Engineer: The target is a Methanobrevibacter protein containing a formylmethanofuran dehydrogenase subunit E domain. The site is a largely helical surface with a few loop residues, and the binder is a nanobody.

Target sequence: MIKKFEDVTKFHGHECPGSAIGYKAAKIAAEKLNINPSEDEEIVAIVENDSCAVDSIQVVLSCTFGKGNLIFNDYGKGVYTIINRKENKAIRLSMKESFNPMKINPEFGSLKEKERNSSINNEEKKLLSKVTSEICNYIINMPDDEIFSIEEVKIDIPEKANIYKSIVCDKCGELTSEHRLKKYGKERVCIPCYESLKNK

Starting nanobody: EVQLVESGGGLVQPGGSLTLSCAASGFTFSDYFMAWYRQAPGKKRELVAGIFSSGTAGYMDSVKGRFTISRDNAKNSVYLQMNSLRAEDTAVYYCAALGDLHDPDSNYWGQGTLVTVSS

Computed backbone of the complex, before any changes:
């Protein structure tokens, strides 16, 4: 069953325009790919940013970092690619230049600036909360093609996660998945230890 | 009882103008985000324009520059001024009061008013 925006807000801890955007992306993907709740790694999400939208994708599609079916490519791009392995289908959602959540209500931007500078008073905090909810409601109710360019794509389907045993780093002794160990001379060390040794 | 009553629909030629009105009662109007939606035959109902409780307005790209939403909190009314009308603007227009995102039953809808843009 597809989760509601309320479930995203409970998970995320507050409302934000980014979580409303991500909710729309996830809902579009679920509809177009005929998604049922994810069974292990059958649905994969590739997110190209780490914004609030990612939490919505995790909640709605059950694509999570820990299950390995949420892939983060740190490009800062407003792009979400959803893959249904079972149906061998993928869609790419890219935020349109014409869509700008900061332009929906200019008061949001000014109030967020006051919050960031610790100059916001209690009345302004209440107003910010109300404006934020109104923006989220606006975004959720927008037509899909006002927010995203939506394209069916062909993509190399990521392999399901392998199970690797953990062994100790030869330098620090901390348990490390064996496929992540680096060779330094005759030793196998975790990446932080490798980087420390390499820089000496 | 909450009521939203639209008026002002009708037949208009392309390039013409029309003003829709929505009279609200039964709730604290000034607290609500108000919006106009439209539904063309065979299509999903879509947001056209919204107006925040503060009076700040937002528009979909398809109507930006042609439509103006406004509200009069003293009269519990919201308006949609439609200029430069096109055939694709033909639809039933609905007034909506959008409430708490955490309570899906907090939204209220009017009955709709028909706008026909035709030669």
């Amino acid at each position: 069953m597809i989760k509601k925006f309320e479930d995203v807000t409970k998970f995320h801890g507050h409302e934000c325009p980014g979580s409303a955007i991500g909710y729309k992306a996830a809902k579009i993907a679920a509809e177009k790919l005929n998604i049922n709740p994810s069974e292990d790694e059958e649905i994969v999400a590739i997110v190209e940013n780490d914004s609030c939208a990612v939490d919505s994708i995790q909640v709605v599609l059950s694509c999570t970092f820990g299950k390995g079916n949420l892939i983060f490519n740190d490009y800062g791009k407003g792009v979400y690619t959803i893959i249904n392995r079972k149906e061998n289908k993928a869609i790419r959602l890219s935020m349109k230049e014409s869509f700008n959540p900061m332009k929906i209500n200019p008061e949001f931007g000014s109030l967020k600036e006051k919050e960031r500078n610790s100059s916001i008073n209690n009345e302004e905090k209440k107003l910010l909360s109300k404006v934020t909810s109104e923006i989220c409601n606006y975004i959720i109710n927008m037509p899909d093609d006002e927010i995203f360019s939506i394209e069916e794509v062909k993509i190399d389907i990521p392999e399901k996660a392998n199970i690797y045993k953990s062994i100790v780093c030869d330098k620090c002794g901390e348990l490390t998945s064996e496929h992540r160990l680096k060779k330094y001379g005759k030793e196998r060390v975790c990446i932080p230890c490798y980087e420390s040794l390499k820089n000496k | 009882e909450v009521q939203l009553v639209e008026s002002g629909g009708g037949l208009v030629q392309p390039g013409g103008s029309l003003t829709l009105s929505c009279a609200a009662s039964g709730f604290t109007f000034s607290d609500y985000f108000m919006a106009w939606y439209r539904q063309a035959p065979g299509k999903k109902r879509e947001l056209v324009a919204g107006i925040f409780s503060s009076g700040t307005a937002g528009y979909m790209d398809s109507v930006k520059g042609r439509f103006t939403i406004s509200r009069d909190n003293a009269k519990n009314s919201v308006y949609l001024q439609m200029n430069s009308l096109r055939a694709e603007d033909t639809a039933v227009y609905y007034c909506a009061a959008l409430g708490d995102l955490h309570d899906p039953d907090s939204n209220y809808w009017g009955q709709g008013t028909l706008v026909t843009v035709s030669s």

Analyst: Every structure and outcome here is a computed estimate, not a measurement. Numbering runs sequentially along each chain, without an antibody scheme. Each candidate is built on and compared with the incumbent, the best design so far.

Engineer: After Ser54Pro+Tyr59Phe in CDR2, how well does the nanobody bind?

Analyst: Less well than before, by the prediction. Ser54 hydrogen-bonds to target Glu107, and the backbone of Tyr59 to target Tyr138. Proline removes a hydroxyl and constrains the loop, which may be the cost, but the candidate has no reliable placement and neither substitution is isolated.

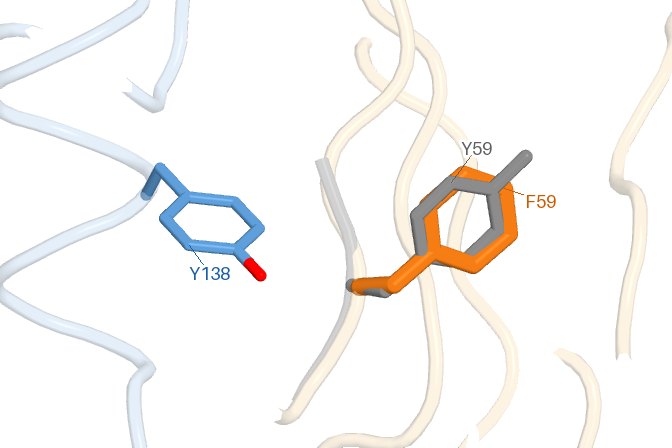
Tyr59Phe beside target Tyr138, with the old side chain gray, the new one orange and target residues blue. These views use one predicted model apiece and draw its polar contacts as dashes; the description keeps to bonds found in a majority of the models.

Engineer: Does Thr56Ser+Gly99Val bind more or less avidly than the incumbent?

Analyst: Less avidly, as modelled. Thr56 in CDR2 rests against target Asn105, and the backbone of Gly99 in CDR3 bonds to target Asn137. Serine gives up a methyl group and valine may crowd the loop, though no dependable pose settles which matters.

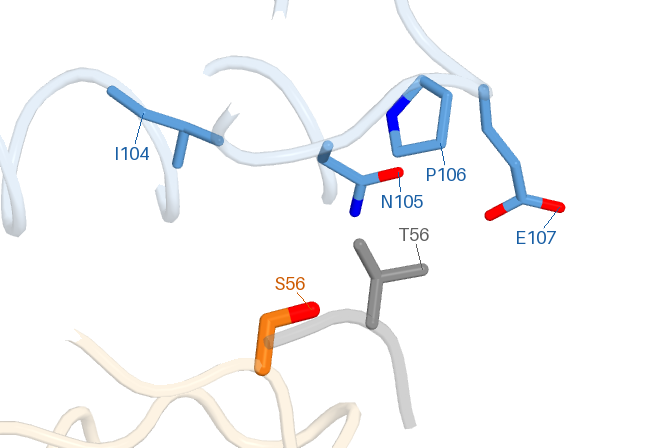
Thr56Ser near target Ile104, Asn105, Pro106 and Glu107.

Engineer: How does Ser53Tyr alter the interaction?

Analyst: The predicted interaction is diminished. Ser53 in CDR2 hydrogen-bonds to target Glu134 through both backbone and side chain. A large ring probably cannot reproduce that short-range arrangement, and the candidate's placement is uncertain.

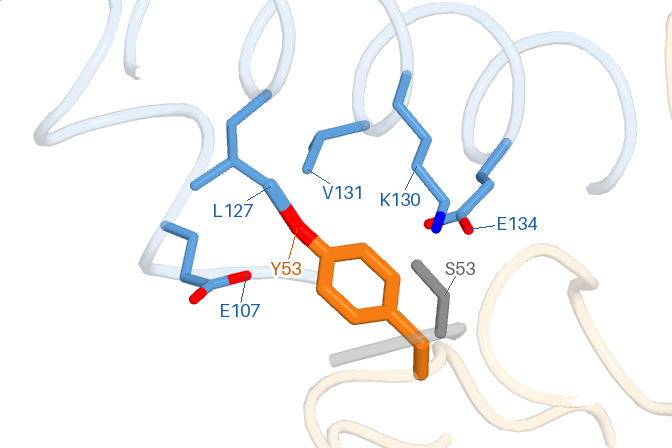
Ser53Tyr among target Glu107, Lys130, Val131 and Glu134.

Engineer: Say we put in Ser53Arg instead. Gain, loss or no real change?

Analyst: A predicted loss. Arginine could in principle pair with target Glu134, yet no convincing complex emerges. Complementary charge seems a poor replacement for serine's compact hydrogen bonding.

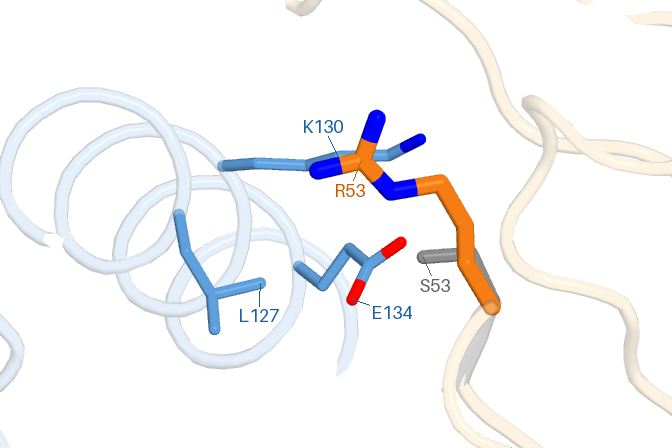
Ser53Arg laid onto the earlier pose, with target Leu127, Lys130 and Glu134.

Engineer: How well does it bind after Phe52Asp+Leu98Gln?

Analyst: It is expected to bind less well. Phe52 in CDR2 lies against target Ile104, Asn105, Glu134 and Ile135, while Leu98 in CDR3 meets target Asn137. Aspartate would put a negative charge beside two isoleucines and a glutamate, a plausible penalty, but the pose is unresolved and glutamine may contribute.

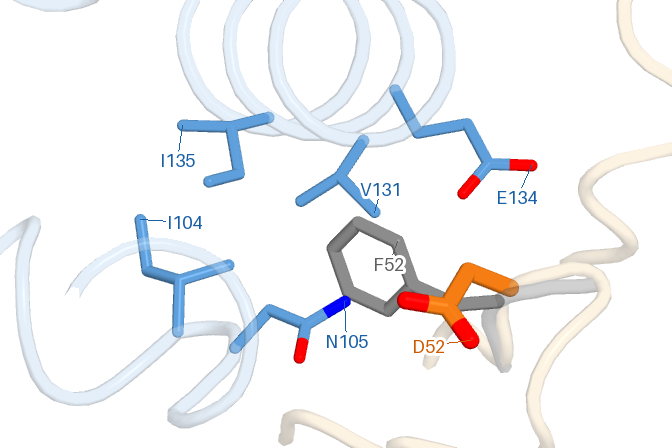
Phe52Asp on the earlier pose, with target Ile104, Asn105, Glu134 and Ile135.

Engineer: Is Phe33His+Ser53Glu more or less avid than the incumbent?

Analyst: About equally avid in the prediction, so the incumbent stays. The nanobody sits differently, however. Phe33 in CDR1 presses against target Glu134 and Tyr138, whereas histidine only grazes target Lys103 and Tyr138. Binder Glu53 trades serine's bonds to target Glu134 for a salt bridge to Lys103. The tie therefore says little about what the original pose tolerates.

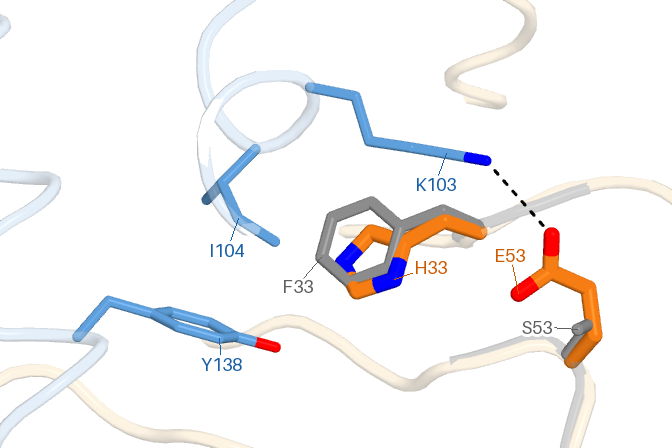
Phe33His+Ser53Glu with target Lys103, Ile104 and Tyr138, the old binder laid onto the new pose.

Engineer: State what Phe33His+His102Asn does to the interaction.

Analyst: The computed interaction is diminished. His102 in CDR3 contacts target Glu6 and Thr9 and hydrogen-bonds to Glu15. Shorter asparagine may not span those partners, and the phenyl ring at binder position 33 goes too. Neither substitution can be singled out, and there is no trustworthy pose.

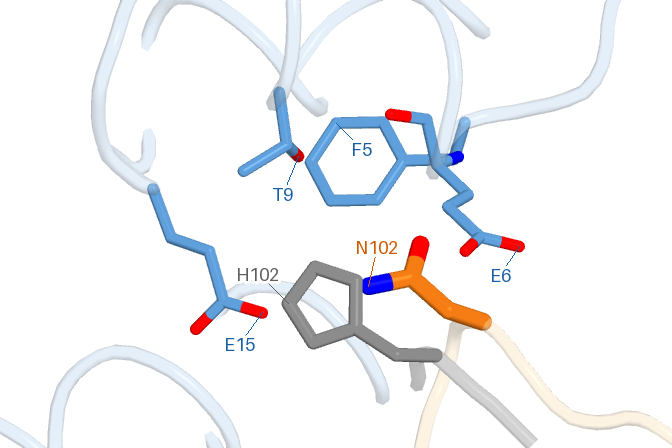
His102Asn on the earlier pose, with target Phe5, Glu6, Thr9 and Glu15.

Engineer: Suppose we make Phe33Arg alone. Gain, loss or neither?

Analyst: A modelled loss, with no settled placement. Although target Glu134 offers an opposite charge, the surface it forms with Tyr138 appears to prefer a flat, nonpolar ring to a flexible cation.

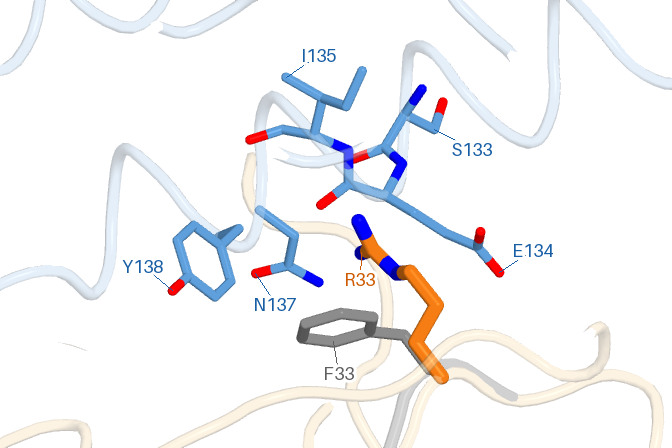
Phe33Arg on the earlier pose, with target Glu134, Asn137 and Tyr138.

Engineer: After Leu98Ser, how well does it bind?

Analyst: Far better, by the prediction, and this candidate becomes the incumbent. Leucine leans on target Asn137, while serine hardly reaches it. Framework Glu46 gains contact with target Pro143, but binder Ser53 loses its backbone bond to target Glu134, binder Asp61 its bond to the target's own Ser98, and binder Leu101 its contact with target Phe5. These changes do not explain so large a gain. Perhaps a small polar residue relieves crowding beside the asparagine.

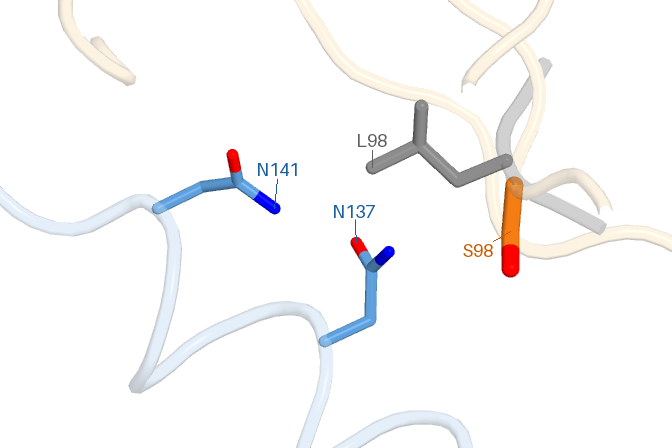
Leu98Ser beside target Asn137 and Asn141.

Engineer: Does adding Phe52Asn make it more or less avid?

Analyst: Far less avid, as computed, with no credible pose. This time position 52 changes alone. A small amide presumably cannot cover target Ile104 and Ile135 as the ring does, so even an uncharged replacement can be costly.

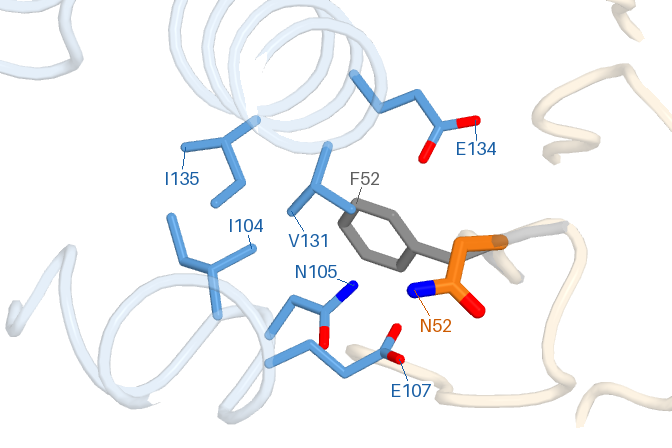
Phe52Asn on the earlier pose, with target Ile104, Asn105, Glu134 and Ile135.

Engineer: How does Ser54Asn affect the interaction?

Analyst: The predicted interaction is enhanced, and the substitution is carried forward. Serine bonds only to target Glu107. Asparagine lies against that glutamate and bonds to both it and target Asn105, probably because its amide reaches farther and offers separate donor and acceptor groups. Binder Ser53 also regains its backbone bond to target Glu134. In exchange, binder Glu46 leaves target Pro143, binder His102 stops packing against target Glu6, and binder Asp103 loses a salt bridge to target Lys4.

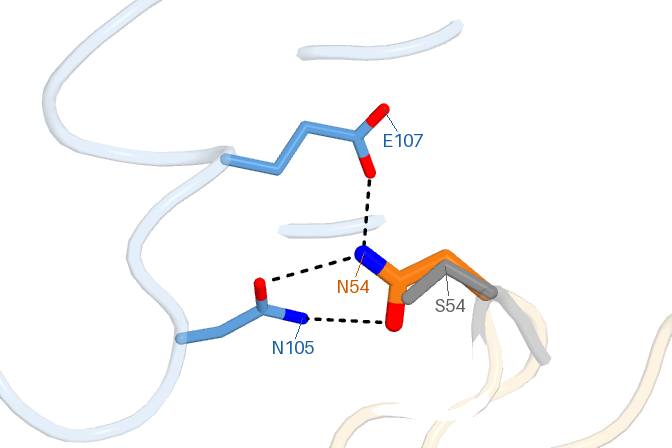
Ser54Asn with target Asn105 and Glu107.

Engineer: Say we introduce Ser106Tyr in CDR3. Gain, loss or no real change?

Analyst: No real change is predicted, so it is not kept. Serine has no consistent target contact, and tyrosine merely brushes target Asn137, suggesting a peripheral position.

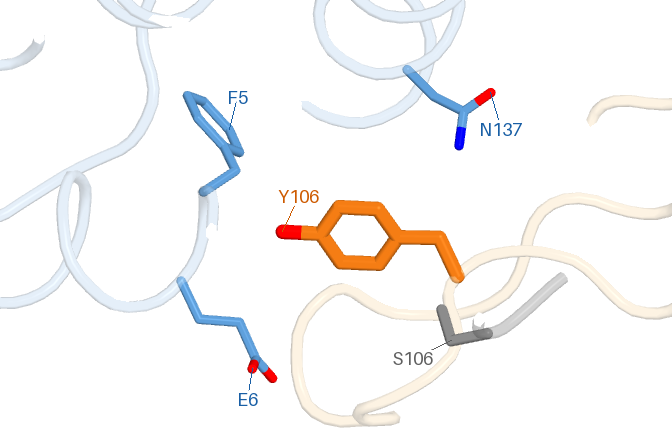
Ser106Tyr with target Phe5, Glu6 and Asn137, the old binder laid onto the new pose.

Engineer: With Tyr59Leu+Pro104Ser, how well does it bind?

Analyst: Better than before, as modelled, and both substitutions join the incumbent. Position 59 loses its backbone bond to target Tyr138 and now only skims it. In CDR3, Pro104 lightly touches target Ile140 and Asn141, whereas serine makes a backbone hydrogen bond to Asn141. Binder His102 gains bonds to target Ser133 and Asn137, and binder Leu101 meets target Glu6. Framework Tyr37 lets go of target Asn141, and binder Asn54 loses its packing against target Glu107. Removing proline may let CDR3 settle more closely, but the credit belongs to the pair.

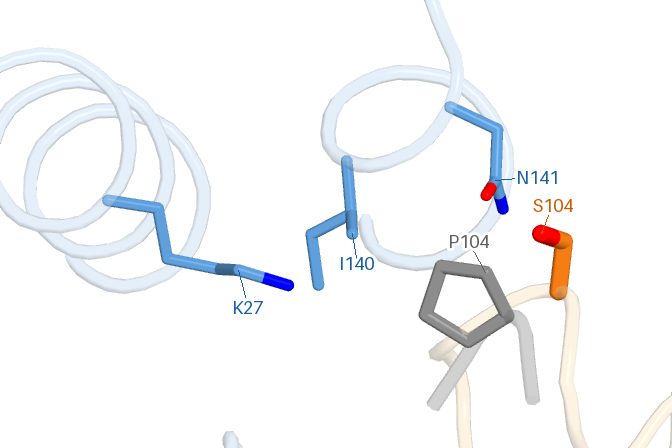
Pro104Ser near target Lys27, Ile140 and Asn141.

Engineer: Does Ser53Trp+Thr56Leu bind more or less avidly than that incumbent?

Analyst: Far less avidly, according to the prediction. Ser53 bonds to target Glu134, and Thr56 now both touches and bonds to target Asn105. Swapping two small hydroxyl-bearing residues for bulky ones probably costs bonds and crowds CDR2, although no reliable pose shows how.

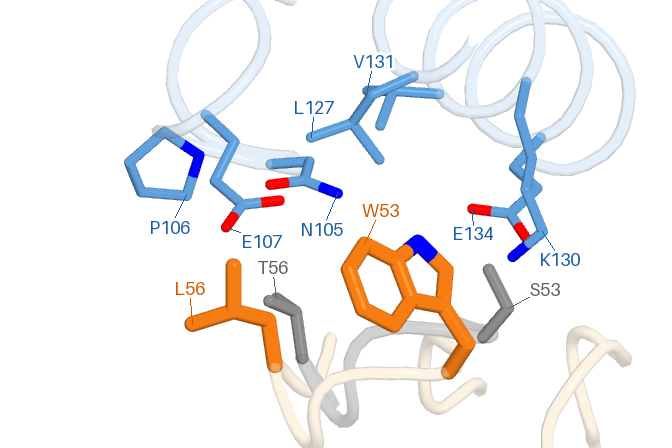
Ser53Trp+Thr56Leu with target Asn105, Glu107, Lys130 and Glu134.

Engineer: State how Leu59Ile alters the interaction.

Analyst: It leaves the computed interaction essentially unaltered, and leucine stays. Either isomer makes only glancing contact with target Tyr138, so branching seems unimportant here. Binder Asp103 loses a salt bridge to target Lys27 without evident cost.

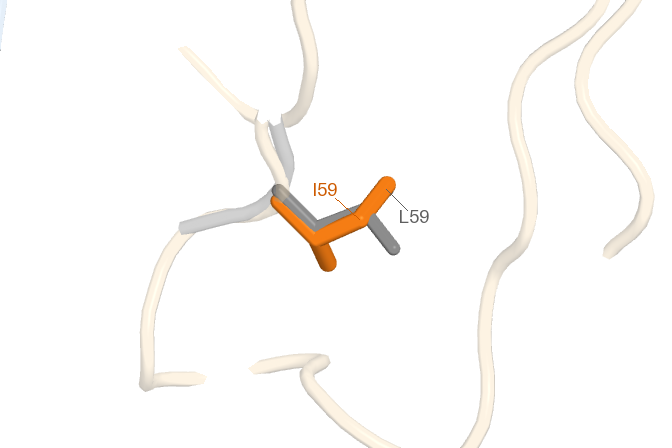
Leu59Ile, with no target residue close enough to be drawn.

Engineer: Suppose we make Ser53Asp. Gain, loss or neither?

Analyst: A large predicted loss. Serine's bonds to target Glu134 disappear, the nanobody adopts a different pose, and aspartate finds no steady partner. Repulsion from Glu134 is a plausible cause. The earlier glutamate candidate also shifts but reaches target Lys103, though it carries Phe33His and faces a different incumbent.

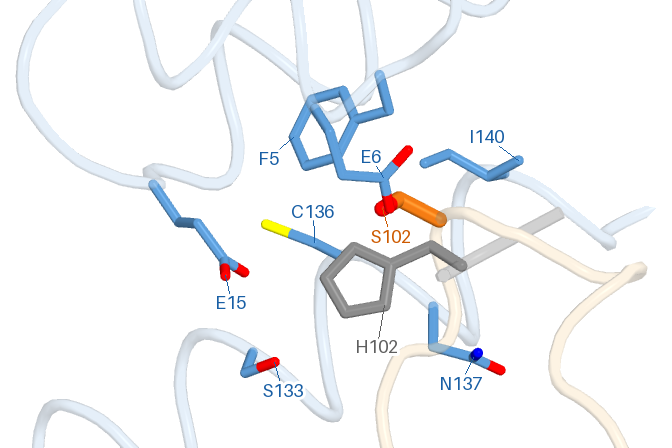
His102Ser on the earlier pose, with target Phe5, Glu15, Ser133, Asn137 and Ile140.

Engineer: And after Phe52Leu+His102Ser, which precedes Ser53Asp in the series and shares its incumbent, how well does it bind?

Analyst: Far less well, by the prediction, with no dependable placement. Phe52 now covers target Tyr138 as well as its earlier partners. His102 nestles among target Phe5, Glu15, Ser133, Asn137 and Ile140, bonding to Glu15 and Ser133, with backbone bonds to Glu6, Asn137 and Asn141. Both smaller replacements probably leave gaps, but their shares cannot be separated.

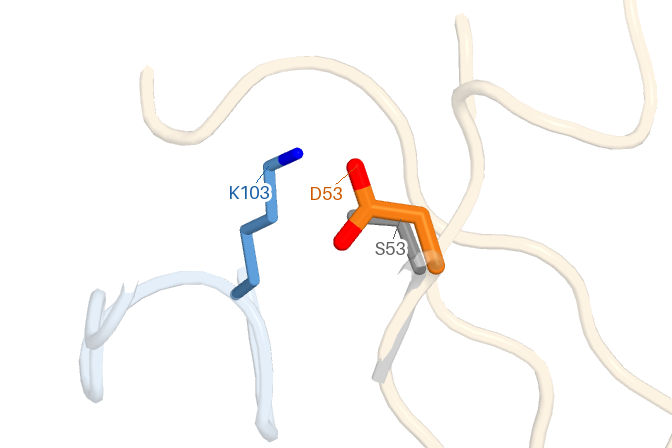
Ser53Asp with target Lys103, the old binder laid onto the new pose.

Engineer: Which design is best overall?

Analyst: The one carrying Ser54Asn+Tyr59Leu+Leu98Ser+Pro104Ser. It is predicted to bind far better than the start, with a confidently modelled interface.

Final nanobody: EVQLVESGGGLVQPGGSLTLSCAASGFTFSDYFMAWYRQAPGKKRELVAGIFSNGTAGLMDSVKGRFTISRDNAKNSVYLQMNSLRAEDTAVYYCAASGDLHDSDSNYWGQGTLVTVSS

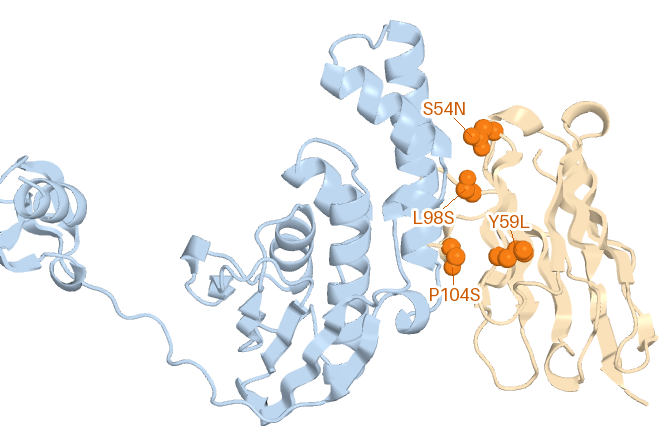
The whole final complex, with the target pale blue, the binder pale orange and side chains that differ from the start as orange spheres.

Engineer: What does this target want from a binder?

Analyst: The predictions favor phenylalanine at binder positions 33 and 52, covering the target patch formed by Ile104, Glu134, Ile135 and Tyr138. Beside those rings they favor compact hydrogen-bonding residues: Ser53 for target Glu134, Asn54 for target Asn105 and Glu107, and Thr56 for target Asn105. In CDR3 they favor a small serine at 98 and keeping His102 with its many partners, while Ser104 is supported only together with Leu59. Framework Leu47 and Met60 add nonpolar contact around target Tyr138, though no candidate varies them.

They argue against small polar residues at 52, arginine at 33, and bulky residues or aspartate at 53. Tyrosine at 106 and isoleucine in place of Leu59 offer no predicted benefit.